Engineer: The target is a MazG-like family protein from Paenibacillaceae: MPKEMDVVKRAKVIEWLKTEVLDQVSRLFKAMWEGSTVRIGDCLASLVMSSYILGRRLGVSYRELDDLLIDKLRKHRKEGHQLEDWYQDISALEEHMRKR

The starting minibinder is: SVENADPEFEAIDREPDLAKAVDLAARLLASGLKSHFDAMMRDIRAGRMTPATFERHRRLLINFLDRFRRHLARVRRALEREIQ

Backbone model:
């Protein structure tokens, strides 16, 4: 019974985290129309935070997500990506992650 | 569409299964955003994107997102009560 209740609680927390993501996406699109760089940054930071925490609740550790992100950037830079072709954004983000 | 979402919002409000309510909300947001971008592209391609048309699209999306956030907040609070 205690383990079963913990599973139910974890499932509800995951649903709550989904609503957090949906709320921040909604806020982001509104902030983009309003041109508020401060609010855009706040929403993006919240989405990054929620991605890590949701990942953790679903079995992806913080370290594993970092490694996956770095691997994704390296793969896209090597194989090609529209954002790299347009703005070199893949390379810029990879360099940023390396300096951290 | 962002103009005619009353049935979808009512479905979220009426859904007693909170996980299903979250799923309905996710689908509504995705369809609303897609409808908005598709409508803007239609006006751009047709040469109808004037300042007035741009402002109408802006107002419709903002109104939809404000409403969506209110309905989502009710689902979030219900989840918080069940977690506690």
């Amino acid at each position: 019974m205690p383990k079963e209740m913990d599973v139910v609680k974890r499932a509800k927390v995951i649903e709550w985290l989904k609503t957090e993501v949906l709320d921040q996406v909604s806020r982001l699109f509104k902030a983009m129309w309003e041109g508020s760089t401060v609010r855009i940054g706040d929403c993006l930071a919240s989405l990054v935070m929620s991605s890590y925490i949701l990942g953790r609740r679903l079995g992806v550790s913080y370290r594993e997500l970092d490694d996956l992100l770095i691997d994704k950037l390296r793969k896209h830079r090597k194989e090609g990506h529209q954002l790299e072709d347009w703005y070199q954004d893949i390379s810029a983000l990879e360099e940023h992650m390396r300096k951290r | 569409s962002v103009e005619n979402a009353d049935p979808e919002f009512e479905a979220i409000d009426r859904e007693p299964d909170l996980a299903k309510a979250v799923d309905l909300a996710a689908r509504l947001l995705a369809s609303g955003l897609k409808s908005h971008f598709d409508a803007m592209m239609r006006d751009i391609r047709a040469g109808r994107m004037t300042p007035a048309t741009f402002e109408r699209h802006r107002r419709l999306l903002i109104n939809f997102l404000d409403r969506f956030r209110r309905h989502l907040a009710r689902v979030r609070r219900a989840l918080e009560r069940e977690i506690q």

Analyst: Every structure and binding outcome here is predicted rather than measured.

Engineer: The first trial makes Leu72→Pro and Glu80→Pro in the binder. Leu72 touches the target's Thr19, Leu22 and Asp23, and Glu80 hydrogen-bonds to its Trp16. What happens?

Analyst: Predicted affinity is far lower, and no reliable binding arrangement emerges. Both prolines fall in binder helix 3 and probably disrupt it. The starting sequence remains the working design.

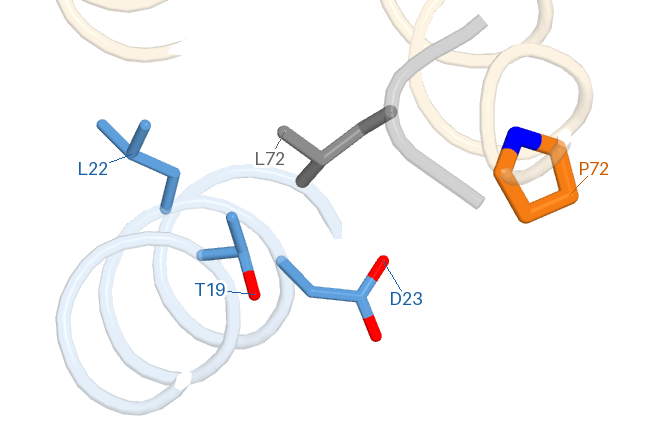
Leu72→Pro overlaid on the earlier pose, with the old side chain gray, the new one orange, and target Thr19, Leu22 and Asp23 blue. Dashes in these pictures mark polar contacts in a single prediction; a bond that most other predictions lack is treated as absent in the text.

Engineer: What about Arg58→Lys and Arg69→Glu in that helix? Arg58 rests on target Trp33, while Arg69 pairs with target Asp23 and touches Ser26 and the like-charged Arg27.

Analyst: The pair is expected to help, and both enter the working design. Lys58 stays on Trp33. Glu69 hydrogen-bonds to Ser26 and forms a salt bridge with target Lys30, which may outweigh its repulsion from Asp23.

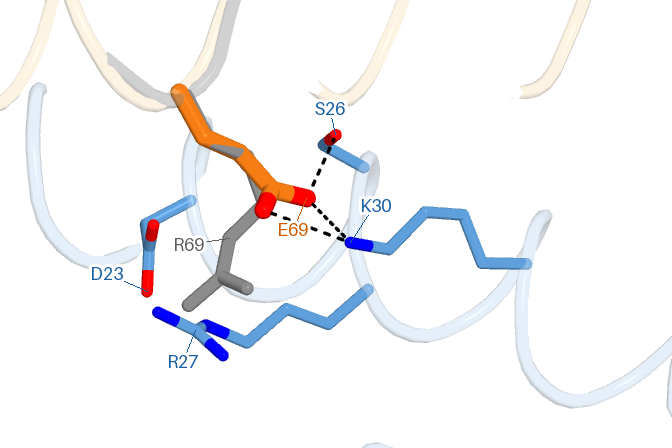
Arg69→Glu with target Asp23, Ser26, Arg27 and Lys30.

Engineer: And Leu29→Asn with Arg76→Tyr? Leu29, in helix 2, meets target Leu22 and Val25. Arg76, in helix 3, lies against target Trp16, hydrogen-bonds to Thr19 and pairs with Glu20.

Analyst: This is expected to be a far weaker binder, with no dependable placement on the target. Putting a polar group in a hydrophobic patch and removing a salt bridge could both contribute.

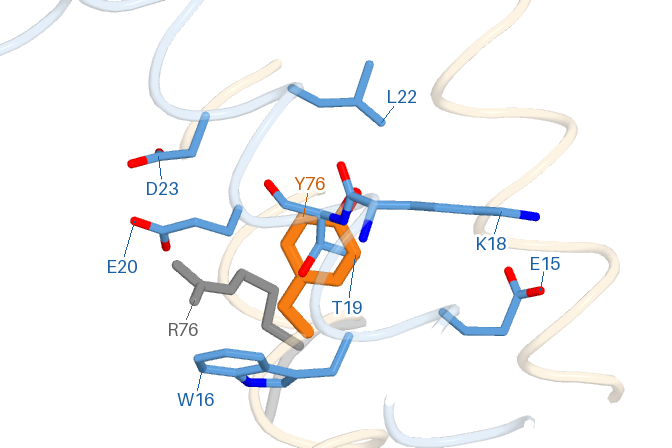
Arg76→Tyr overlaid on the earlier pose, near target Trp16, Thr19, Glu20 and Asp23.

Engineer: How about His36→Asn and Ile44→Arg in helix 2? His36 touches target Trp33, and Ile44 has no consistent contact.

Analyst: Predicted affinity is higher, so the working design takes both. Neither new residue steadily touches the target, so the contacts don't explain the gain.

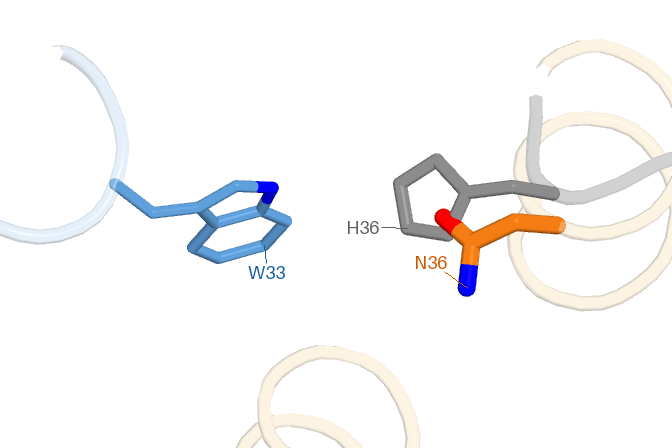
His36→Asn with target Trp33.

Engineer: Next come Ile62→Leu and Arg76→Leu in helix 3. Ile62 lacks a regular partner, while Arg76 touches target Trp16 and hydrogen-bonds to Thr19.

Analyst: The modelled interaction gets much weaker. Leu62 reaches target Lys30 and Trp33, and Leu76 touches Trp16, Thr19 and Glu20. Losing arginine's hydrogen bond and its charge near Glu20 is a plausible cause.

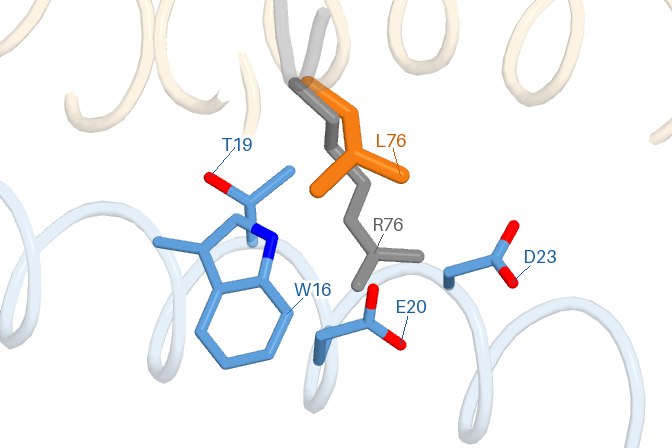
Arg76→Leu with target Trp16, Thr19, Glu20 and Asp23.

Engineer: What of Leu61→Tyr and Phe68→Tyr, also in helix 3? Leu61 contacts target Trp33, and Phe68 target Leu22 and Ser26.

Analyst: Predicted affinity is about the same, and neither is kept. Tyr61 adds target Phe29 while Tyr68 loses Leu22, so the effects may offset each other.

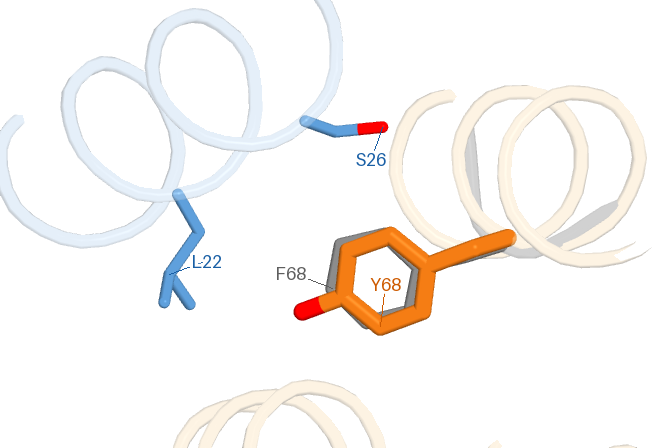
Phe68→Tyr with target Leu22 and Ser26.

Engineer: And Lys58→Arg with Glu69→Met? Lys58 sits on target Trp33, and Glu69 bonds with target Ser26 and Lys30.

Analyst: Together they are predicted to diminish binding. Arg58 still meets Trp33. Met69 touches target Ser26 and Arg27 but forms neither the hydrogen bond nor the salt bridge, which probably matters.

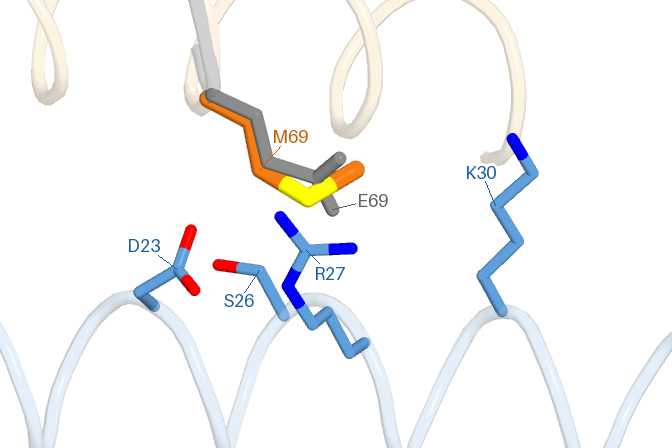
Glu69→Met with target Asp23, Ser26, Arg27 and Lys30.

Engineer: Suppose Ala26→Tyr accompanies Glu69→Tyr. Ala26, in helix 2, touches target Leu22, and Glu69 has those same bonds.

Analyst: That is expected to hurt badly. Binder Tyr26 gains no new partner for its bulk, and Tyr69 touches only target Arg27. Crowding may compound the loss of the polar bonds.

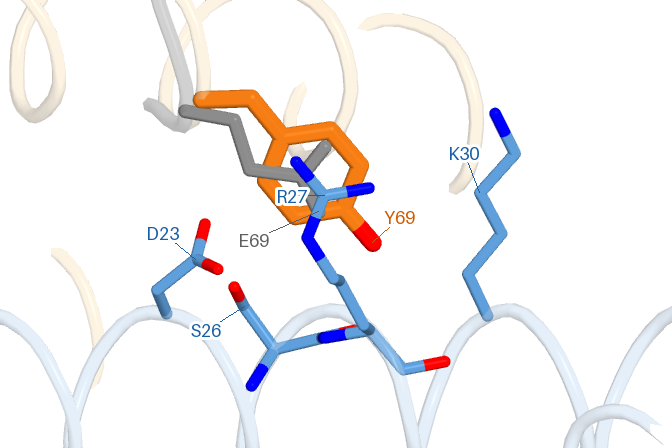
Glu69→Tyr with target Asp23, Ser26, Arg27 and Lys30.

Engineer: What do Asp66→Asn and Arg76→Lys do? Asp66, in helix 3, forms a salt bridge with target Lys30, and Arg76 contacts target Trp16 and Thr19.

Analyst: The modelled interaction holds about steady, and the working design stands. Asn66 hydrogen-bonds to Lys30, while Lys76 trades the Thr19 hydrogen bond for a salt bridge with target Glu20. Keeping a polar partner at each site may suffice.

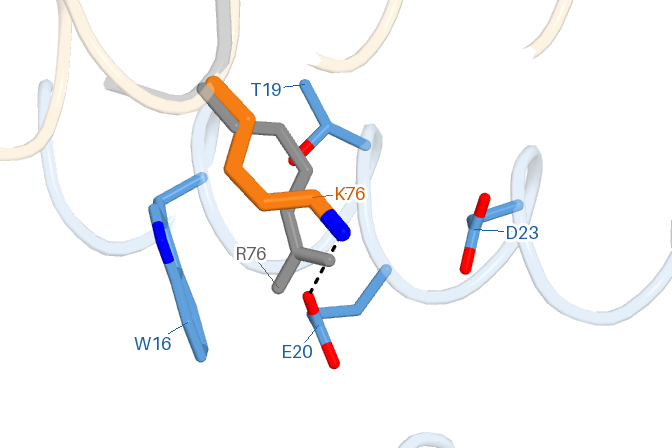
Arg76→Lys with target Trp16, Thr19, Glu20 and Asp23.

Engineer: And Leu72→Arg with Ile83→Leu? Leu72 covers target Thr19, Leu22 and Asp23. Ile83, at the end of helix 3, meets target Lys9, Lys12 and Val13.

Analyst: Predicted affinity is much lower. Leu83 retains those neighbors, whereas Arg72 pairs with Asp23 but loses Leu22. The salt bridge seems not to repay placing a charge in this hydrophobic stretch.

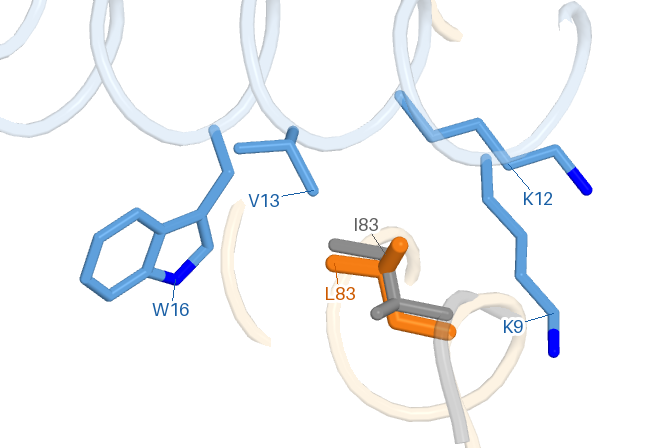
Ile83→Leu with target Lys9, Lys12, Val13 and Trp16.

Engineer: How do Leu61→Ala and Ile62→Leu fare? Leu61 touches target Trp33, and Ile62 makes no lasting contact.

Analyst: They are predicted to boost binding, and both join the working design. Ala61 still touches Trp33, Leu62 reaches target Lys30 and Trp33, and binder Leu65 regains target Phe29, suggesting a closer fit. That also points to Arg76→Leu as the problem when it accompanied Leu62 earlier.

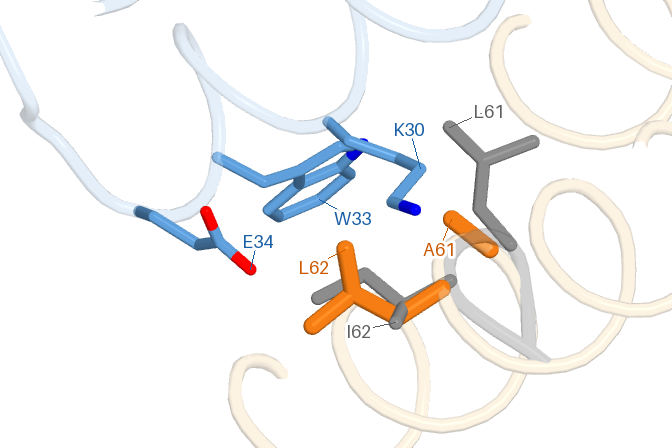
Ile62→Leu and Leu61→Ala with target Lys30, Trp33 and Glu34.

Engineer: What about the reversions Asn36→His and Lys58→Arg? Asn36 only grazes target Trp33, while Lys58 rests against it.

Analyst: This is expected to be a weaker binder. His36 finds no stable partner and Arg58 keeps Trp33, so the contacts offer little explanation.

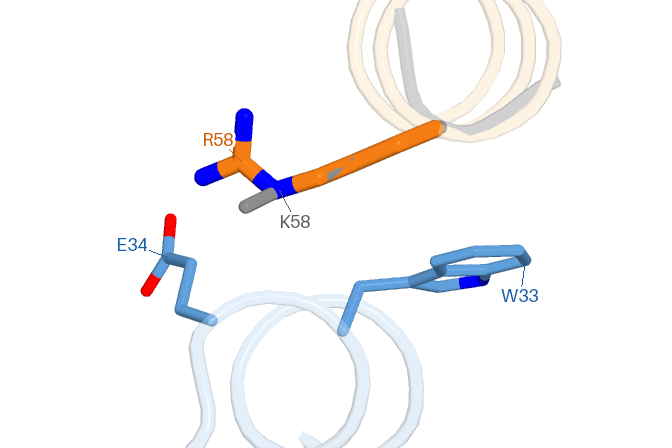
Lys58→Arg with target Trp33 and Glu34.

Engineer: And Asp66→Asn with Leu72→Val? Asp66 pairs with target Lys30, and Leu72 spans target Thr19, Leu22 and Asp23.

Analyst: Predicted affinity is essentially unchanged, and neither mutation is adopted. Asn66 hydrogen-bonds to Lys30, and Val72 reaches only Thr19. A smaller side chain seems tolerable here, perhaps because it stays hydrophobic.

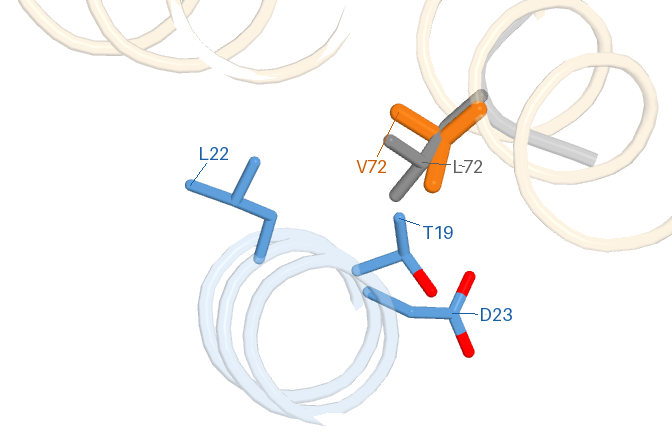
Leu72→Val with target Thr19, Leu22 and Asp23.

Engineer: Next are Leu29→Phe and His57→Tyr. Leu29 contacts target Leu22 and Val25, and His57, in helix 3, just brushes target Trp33.

Analyst: The modelled interaction gets weaker. Tyr57 remains marginal. The binder's new Phe29 meets target Val25, Ser26 and Phe29 but leaves Leu22, so the ring may fit less well than leucine.

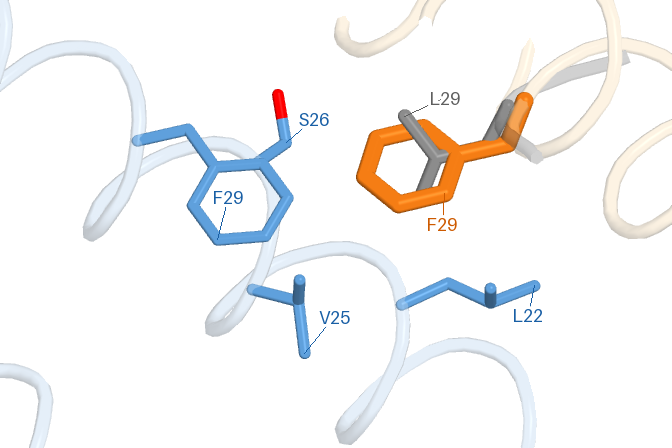
Binder Leu29→Phe with target Leu22, Val25, Ser26 and Phe29.

Engineer: What of Ala19→Met and Leu72→Ser? Ala19, in helix 2, touches target Glu15, and Leu72 again covers target Thr19, Leu22 and Asp23.

Analyst: They are predicted to diminish binding sharply. Met19 keeps Glu15, while Ser72 only hydrogen-bonds to Asp23. Losing the hydrophobic side chain at 72 is the likelier cause.

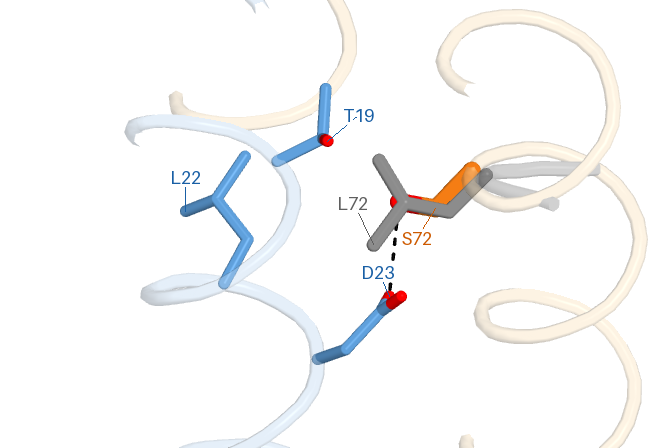
Leu72→Ser with target Thr19, Leu22 and Asp23.

Engineer: And Leu62→Phe with Arg76→Leu? Leu62 touches target Lys30 and Trp33. Arg76 lies along target Trp16 and bonds with Thr19 and Glu20.

Analyst: The pair is expected to hurt. Phe62 adds target Glu34, but Leu76 loses both polar bonds, and binder Glu80 now sits near the like-charged Glu20. Positive charge at 76 again appears useful.

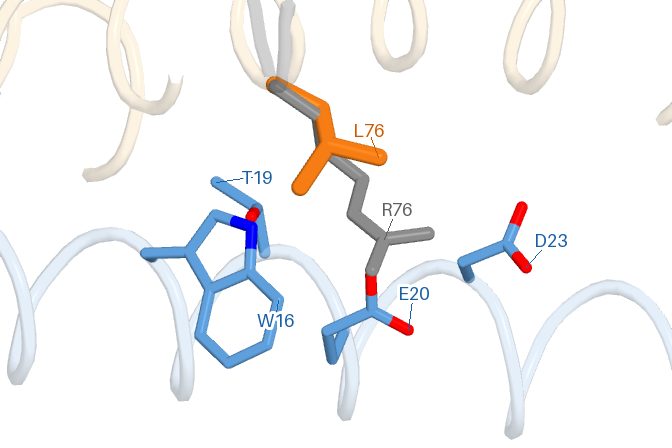
Arg76→Leu with target Trp16, Thr19, Glu20 and Asp23.

Engineer: How about Leu33→Phe and Ile83→Ser? Leu33, in helix 2, meets target Phe29, and Ile83 target Lys9, Lys12 and Val13.

Analyst: Predicted affinity is far lower. Phe33 keeps its partner, but Ser83 makes no sustained contact and binder Leu29 loses target Leu22. Serine is probably too small and polar to anchor the helix end, though Phe33 may contribute.

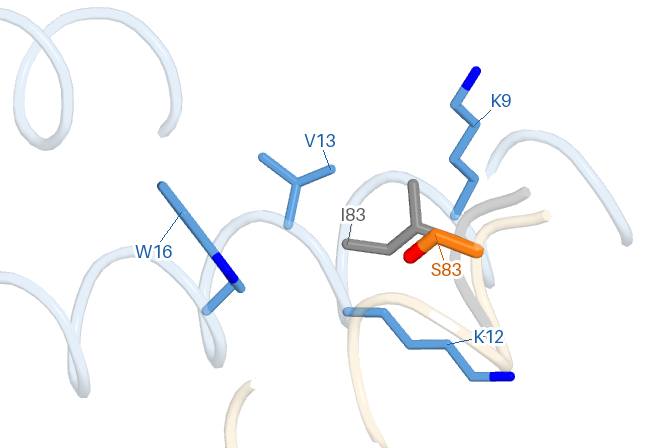
Ile83→Ser with target Lys9, Lys12, Val13 and Trp16.

Engineer: Which design comes out best overall?

Analyst: The working design carrying His36→Asn, Ile44→Arg, Arg58→Lys, Leu61→Ala, Ile62→Leu and Arg69→Glu is expected to be a much stronger binder than the start. Its sequence is: SVENADPEFEAIDREPDLAKAVDLAARLLASGLKSNFDAMMRDRRAGRMTPATFERHKRLALNFLDRFERHLARVRRALEREIQ

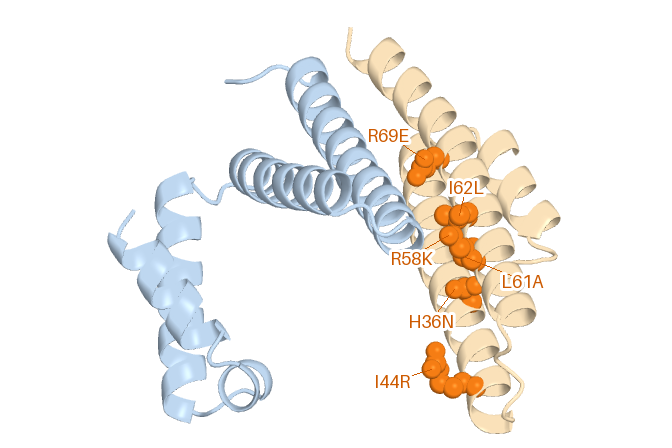
The final complex, with the target pale blue, the binder pale orange and side chains that differ from the start as orange spheres.

Engineer: What does this target want from a binder?

Analyst: The predictions favor a hydrophobic face along the target helix. Binder Leu29, Phe68 and Leu72 surround target Leu22, binder Leu33 and Leu65 meet target Phe29, and binder Ile83 anchors near target Val13. Around target Trp33, they favor binder Lys58, a small Ala61 and Leu62.

They also favor matched charges: binder Glu69 toward target Ser26 and Lys30, aspartate or asparagine at 66, and arginine or lysine at 76 near target Glu20.

They disfavor prolines in helix 3, polar or charged residues at 72, asparagine at 29, serine at 83, uncharged replacements at 69 or 76, and added aromatic bulk at 26, 29 or 33. Since the mutations come in pairs, each single-position preference remains an inference.